Mutating a helical minibinder against ribonuclease VapC

The target is ribonuclease VapC from Alphaproteobacteria.

Target sequence: MTAVLDASAALAVIFGEPGEARVRRAMNAGAAMSTVNLAEVVARLARIGRSRDEIARVRESLMAGLAFIDVDESVAVEAGLAIVVTRDHGLSLGDRICLMLAKARGVPVLTADGGMAAVADGLGVTVELIR

Starting binder: DEEEEEESDEFNALVFSLFAYNIFQQILQLRELRERRRRNGDDDEEEEEEERALERKISRNVRVFIKNVSEFLEERRRRRRRRRR

The predicted pose of the binder on its target:
Amino acid sequence: MTAVLDASAALAVIFGEPGEARVRRAMNAGAAMSTVNLAEVVARLARIGRSRDEIARVRESLMAGLAFIDVDESVAVEAGLAIVVTRDHGLSLGDRICLMLAKARGVPVLTADGGMAAVADGLGVTVELIR
Amino acid sequence: DEEEEEESDEFNALVFSLFAYNIFQQILQLRELRERRRRNGDDDEEEEEEERALERKISRNVRVFIKNVSEFLEERRRRRRRRRR
Repeated sequence: MTAVLDASAALAVIFGEPGEARVRRAMNAGAAMSTVNLAEVVARLARIGRSRDEIARVRESLMAGLAFIDVDESVAVEAGLAIVVTRDHGLSLGDRICLMLAKARGVPVLTADGGMAAVADGLGVTVELIR
Repeated sequence: DEEEEEESDEFNALVFSLFAYNIFQQILQLRELRERRRRNGDDDEEEEEEERALERKISRNVRVFIKNVSEFLEERRRRRRRRRR
């Protein structure tokens, strides 16, 4: 594992948004994403009207190039504690889980969300903006 | 309607492009790993398992890709027959 993606990074490759080339390189190098962030991706696709079959195809396409990591107790506890640092930056539980998974694995987070970059030093996590 | 069908086709094309790209990159990685092992000798058990795991991953992904494309094309053919009636 060489990087962790949040939902915004995954959506960038799905829709071909600015920054997607950087995410593709991370996927080639062995990127991962938490199953909580996968749920955020699926929710976004469902909200814009993609069918269950379309969403299943997206999931399978991502599985071809990306490892999905279940959230264990240790990461869950750290994500809960991280709220002390993150609450003024508009970060969701999924964002905190993404950051703490990356910290536990000693790898950067790739994201399009500037709020994640703003908390990087406070949490001891490297965050790379893809755009 | 026709606009919805076009949006579905465009979305699925993006998804299949991403899928194909990932498989192609894995094939290149396998080629690189095989070449590296040939240069350095192939008696490293960890590298041998890495090669076999990558081969299994590629094989699985190709099967899933073909299945997904086939199912999509059947859906598209059914929609087009209904629209023309």

All structures and effects on binding described here are computed predictions, not measurements.

The first step is N22F, in the binder's first helix. Asn22 hydrogen-bonds to the backbone of target Ser61 and lies against Ala64 and Gly65. The mutation is predicted to strengthen binding, and this design becomes the incumbent, the best so far. Phe22 keeps the contacts with Ala64 and Gly65 and also reaches target Met27. Covering this nonpolar patch probably outweighs the hydrogen bonds lost, which include those from binder Phe19 and Gln25.

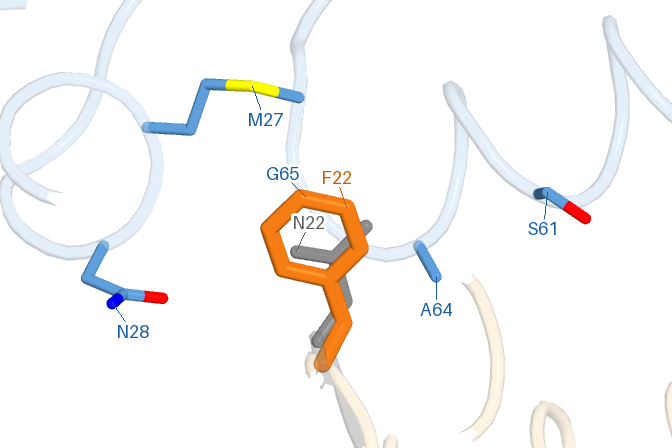
N22F near target Met27, Ser61, Ala64 and Gly65, with the old side chain gray, the new one orange and target residues blue. Each close-up shows one of several predicted models, with close polar atoms joined by dashes; the text counts only contacts that most of the models share.

Step 2 is N12T/Q25M/V62I. Asn12 hydrogen-bonds to target Glu54 and Arg57, Gln25 rests against target Asn28, and Val62 makes no lasting contact. Predicted affinity is about the same, so the incumbent stays. Thr12 holds Arg57 but lets go of Glu54, and Met25 still meets Asn28.

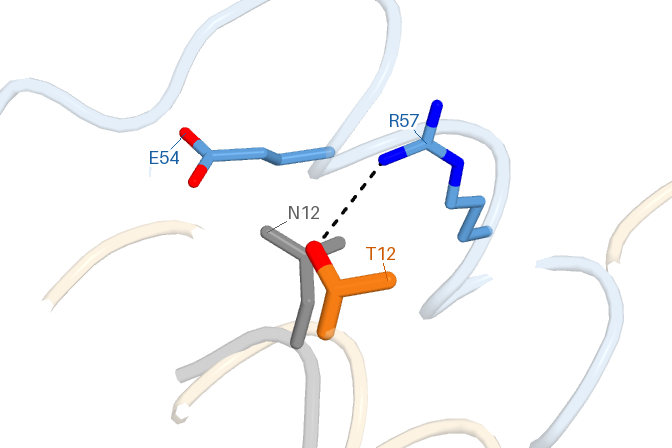
N12T with target Glu54 and Arg57.

Step 3 changes the same asparagine alone, with N12S. This is predicted to be neutral and is not kept. Ser12 only grazes target Arg57, so the asparagine's hydrogen bonds seem to add little, perhaps because water can serve the same partners.

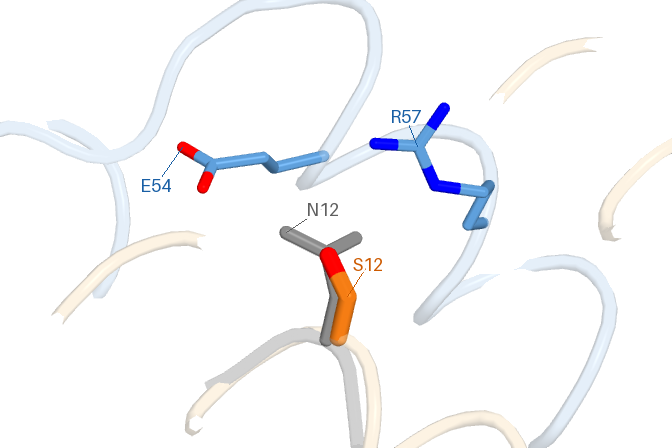
N12S beside target Glu54 and Arg57.

In step 4, E7K/F16M/F72H replaces a glutamate at the fringe of target Arg50 and two phenylalanines, one from each binder helix, that lie against target Arg57. The modelled interaction gets weaker, and the incumbent stands. Lys7 remains peripheral, while Met16 and His72 both lose Arg57. Aromatic rings pack well against arginine, so losing both may outweigh a new salt bridge from binder Glu4 to Arg50, though no mutation is isolated.

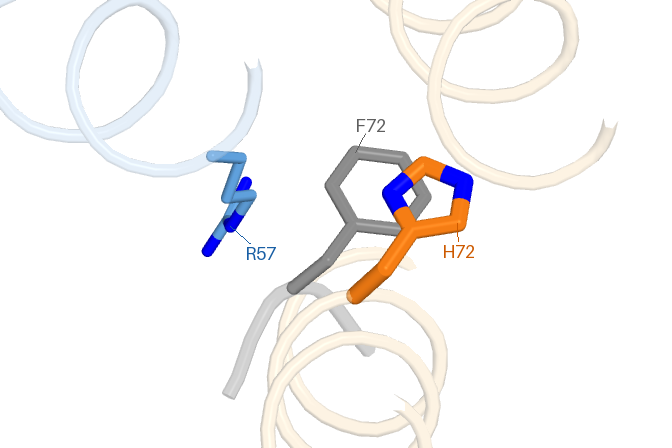
F72H and target Arg57.

Step 5 is Q26I/N68Q/E75K. Gln26 hydrogen-bonds to the backbone of target Ala64. Asn68 touches target Arg57 and hydrogen-bonds to target Glu60, while Glu75 forms a salt bridge with Arg57 but sits near the like-charged target Asp53. Predicted binding hardly changes, and nothing is carried forward. Ile26 just brushes Ala64, Gln68 lies against Arg57 and Glu60, and Lys75 leaves the interface. A new salt bridge from binder Arg60 to target Glu60 may offset the losses.

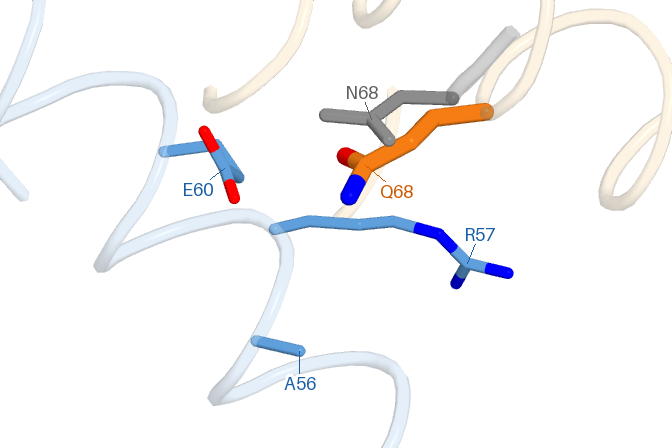
N68Q with target Ala56, Arg57 and Glu60.

Step 6, E75S, changes only the glutamate near target Asp53 and Arg57. The predicted effect is neutral, leaving the incumbent in place. Ser75 contacts neither, so attraction and repulsion may have roughly cancelled.

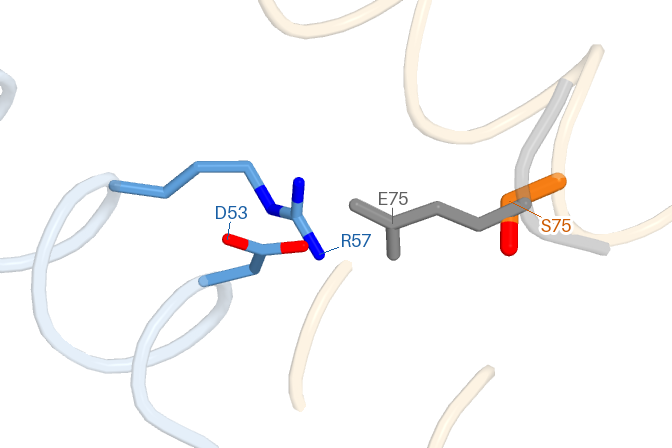
E75S near target Asp53 and Arg57.

Step 7 is Q26N/N68L/E71Q. Gln26 and Asn68 hydrogen-bond to target Ala64 and Glu60 respectively, and Glu71 has no regular partner. Predicted affinity is higher, and all three mutations enter the new incumbent. Leu68 rests against target Arg57 and Glu60, whose carbon stems offer some nonpolar surface. Asn26 scarcely reaches Ala64, and Gln71 stays free. Leucine packing may help, but the credit cannot be divided. The salt bridge from binder Arg60 also appears, although it brought no net gain in step 5.

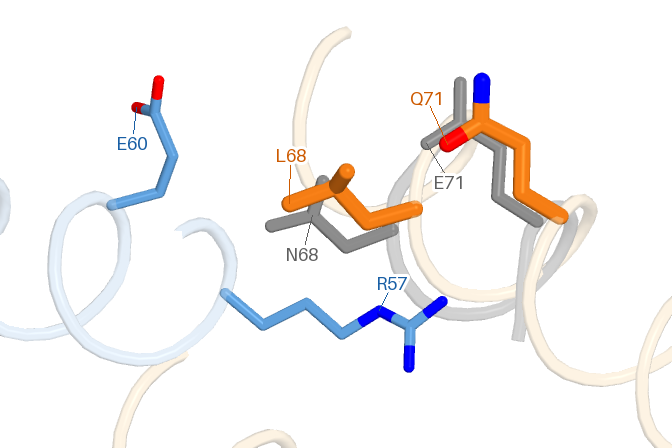
N68L/E71Q with target Arg57 and Glu60.

Step 8, Q29R, replaces a glutamine that hydrogen-bonds to the backbone of target Asn28. The modelled interaction is about as strong, and the mutation is dropped. Arg29 finds no partner, but binder Asn26 gains a possibly compensating bond to the backbone of target Ala64.

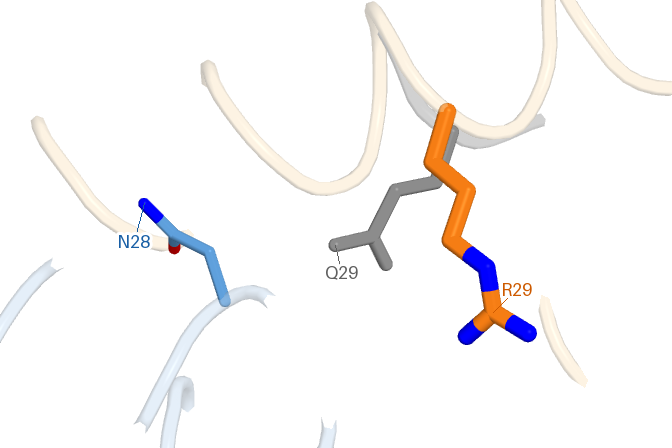
Q29R beside target Asn28.

Step 9, D1N/E51Q/R79M, removes charges from the binder's N-terminus and second helix, at positions that do not engage the target. Predicted affinity holds level and the incumbent remains. The replacements make no contacts either.

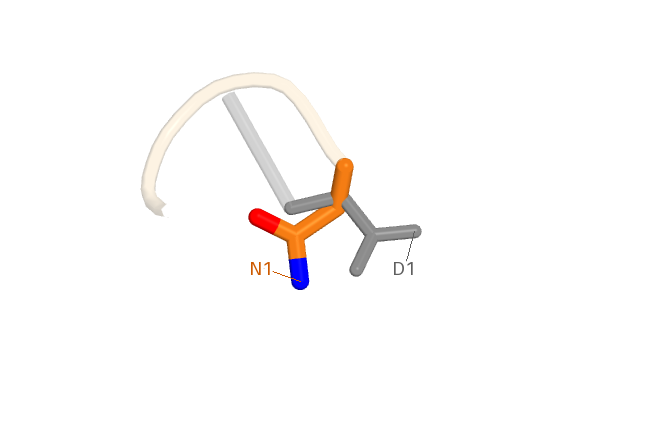
D1N, with no target residue close enough to draw.

Step 10 is E6R/Q29R/D42G. Only Gln29 touches the target, at Asn28; Glu6 lies in the first helix and Asp42 in the connecting loop. The set is predicted to be neutral and is not adopted. Contacts shift as in step 8, and the more positive charge brings no apparent benefit.

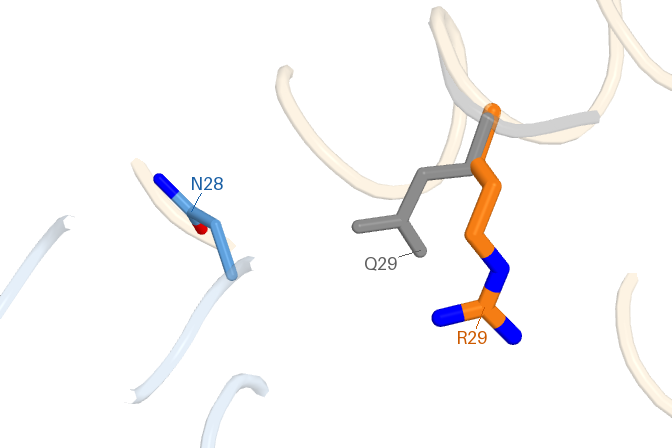
Q29R and target Asn28.

Step 11 is V15W/L18T/E75Y. Val15 sits against target Arg57 and Val58, Leu18 against target Val13, and Glu75 pairs with Arg57. Predicted affinity is far lower, so the incumbent is retained. The binder can no longer be placed reliably, leaving no new contacts to interpret. Tryptophan may be too bulky for the valine's site, and threonine may cover Val13 poorly, but neither is tested alone.

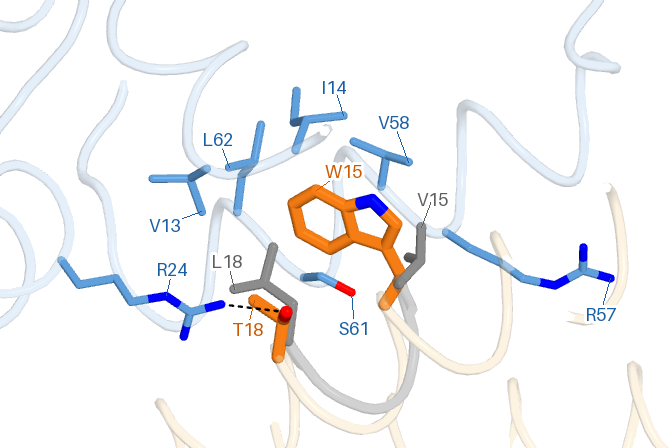
V15W/L18T among target Val13, Ile14, Arg57 and Val58.

In step 12, R76V alters a second-helix residue with no stable target contact. Predicted binding is essentially unchanged, as is the incumbent. Val76 is equally uninvolved.

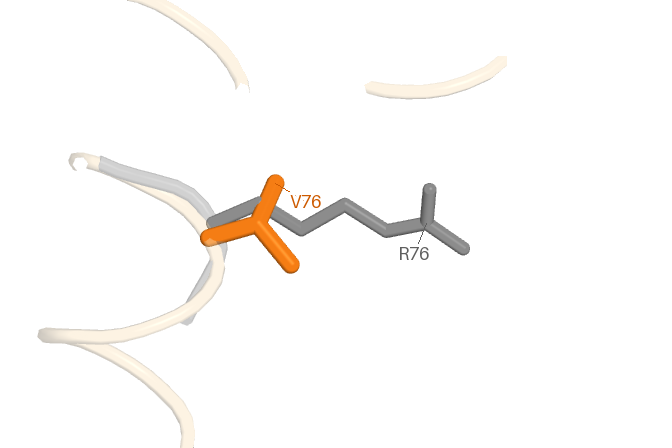
R76V, with no target residue within drawing range.

Step 13, E75Q, takes away the charge next to target Asp53 and Arg57. This is predicted to be neutral and is set aside. Gln75 hydrogen-bonds to both, as an amide can donate and accept. Since serine also matches glutamate here, even well-matched contacts at this position seem to matter little.

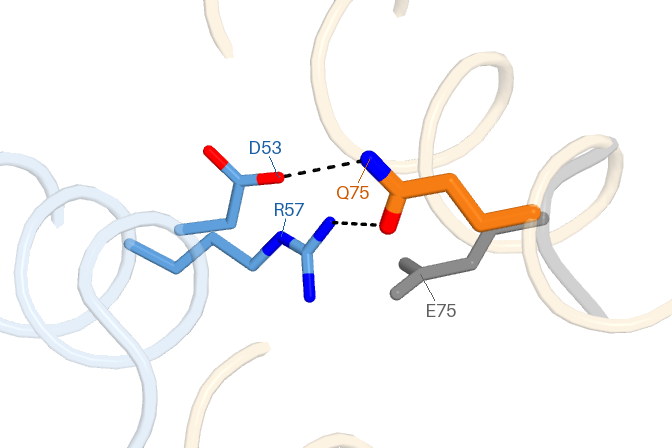
E75Q with target Asp53 and Arg57.

Step 14 tries Q25M alone, where the glutamine lies against target Asn28. Predicted affinity stays about level, and the glutamine is kept. Methionine makes the same contact, suggesting that the amide is dispensable.

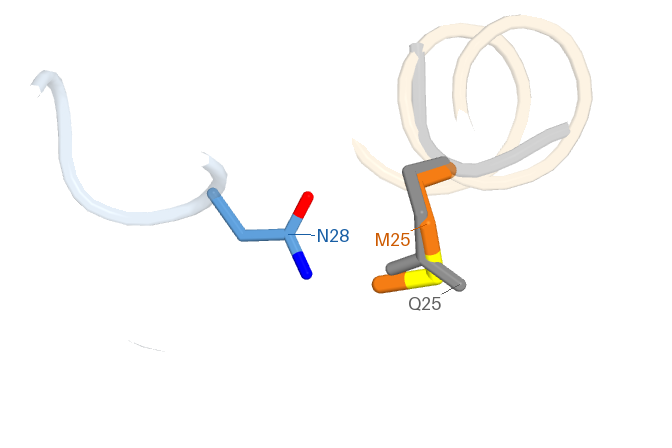
Q25M next to target Asn28.

Step 15 is F16L/K67E/S70A. Phe16 touches target Arg57, while Lys67 and Ser70 have no consistent partners. The modelled interaction is comparable, and the incumbent stays. Leu16 loses Arg57, but binder Gln71 gains a hydrogen bond to it. The ring at position 16 therefore seems expendable, at least with Phe72 and Leu68 present.

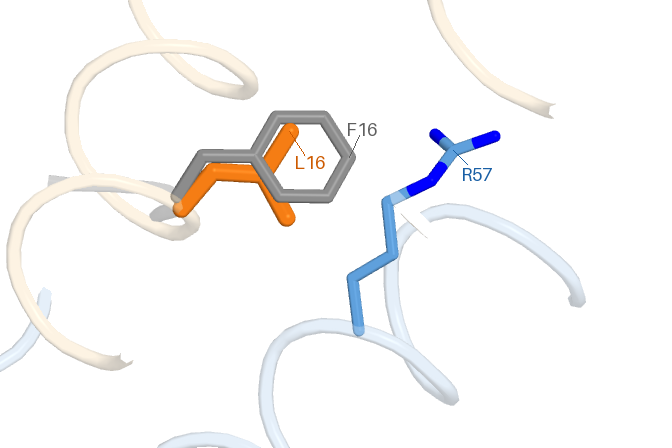
F16L and target Arg57.

Step 16, E49R/V62I/L68D, changes two noncontacting residues and the leucine against target Arg57 and Glu60. The combination is predicted to be neutral and is not kept. Asp68 still touches Arg57 but brings a like charge near Glu60, and binder Arg60 and Phe72 lose their target contacts. The contacts do not explain this tolerance, which cautions against crediting step 7 to leucine alone.

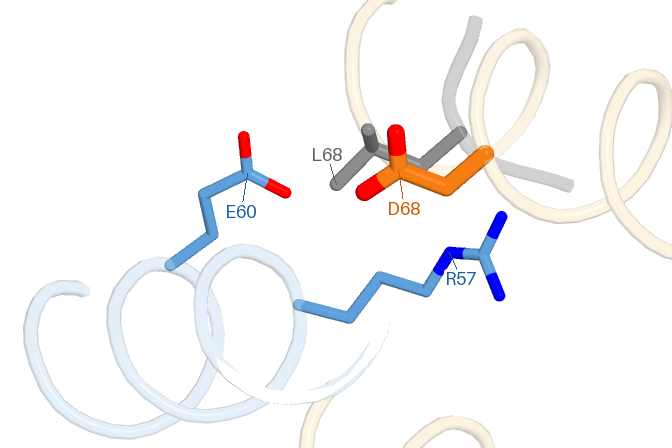
L68D with target Arg57 and Glu60.

Step 17 is L18F/N26P/L68Y. Leu18 meets target Val13, Asn26 skims target Ala64, and Leu68 lies against target Arg57 and Glu60. The set is predicted to be strongly deleterious and is discarded. No dependable binding arrangement emerges. Proline lacks the backbone NH that a helix needs and may distort the first helix, while either new ring could crowd the interface.

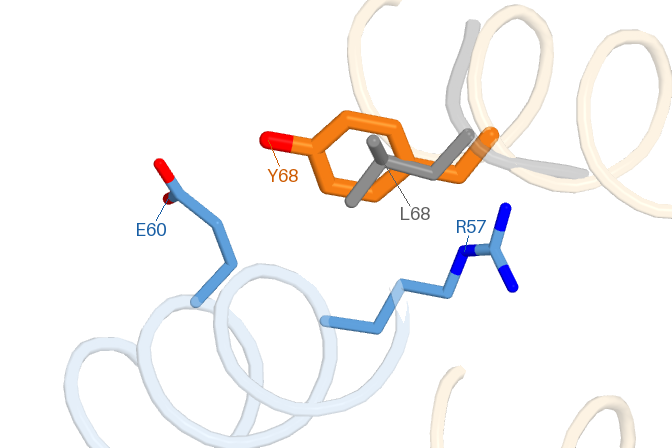
L68Y near target Arg57 and Glu60, with the variant laid onto the earlier design's pose.

Step 18, F16L/L18Y/E75I, replaces Leu18, beside target Val13, and two partners of target Arg57. The modelled interaction gets much weaker, and the incumbent holds. Tyr18 still reaches Val13, but Leu16 and Ile75 disengage. Binder Asn12, Leu68 and Phe72 also lose contacts, with target Glu54, Glu60 and Arg57 respectively. Because F16L and several replacements of Glu75 were tolerated, suspicion falls on the larger, more polar Tyr18, though it is not isolated.

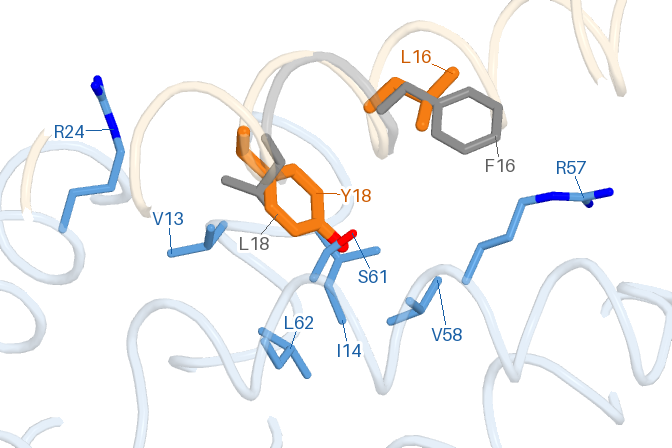
F16L/L18Y with target Val13, Ile14, Arg57 and Val58.

Step 19 is N61D, at a second-helix residue in marginal contact with target Ala64. Predicted affinity is little changed, and the mutation is not retained. Asp61 sits more firmly against Ala64, and binder Asn26 and Lys57 gain hydrogen bonds to the target backbone at Ala64 and Met63. Again, extra polar contacts bring no evident advantage.

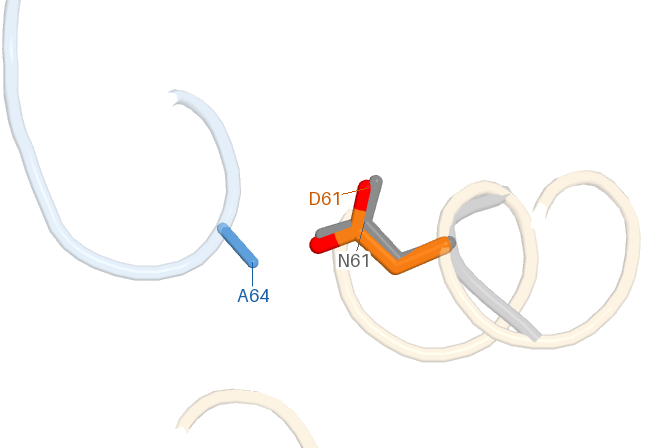
N61D beside target Ala64.

The best design is the incumbent from step 7, carrying N22F/Q26N/N68L/E71Q. Its predicted affinity is far higher than that of the start, and its interface is modelled with confidence.

Final binder: DEEEEEESDEFNALVFSLFAYFIFQNILQLRELRERRRRNGDDDEEEEEEERALERKISRNVRVFIKLVSQFLEERRRRRRRRRR

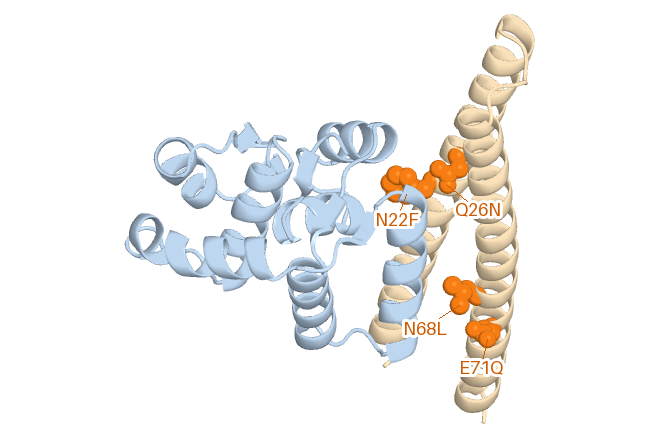
The final complex, with the target pale blue, the binder pale orange and side chains that differ from the start as orange spheres.

For this target, the predictions favor a nonpolar face along the binder's first helix. The clearest preference is phenylalanine over asparagine at position 22, covering target Met27, Ala64 and Gly65. Binder Phe11 lies among target Ile14, Phe15, Leu45 and Val58, and binder Phe19 against target Glu60, Ser61 and Ala64, though neither was varied. Medium-sized aliphatic side chains look safest at binder positions 15 and 18. Every large predicted loss includes a replacement of Leu18, always with other mutations.

Around target Arg57, the predictions favor retaining some packing from binder Phe16, Leu68 and Phe72, although position 68 also tolerates polar residues. Binder positions 12, 25, 29, 61 and 75 are permissive, and the charge changes tried away from the interface offer no predicted gain. The changes to avoid, each implicated only in combination, are a bulky residue at 15, an aromatic or small polar one at 18, proline within the first helix, and removing both phenylalanines beside target Arg57.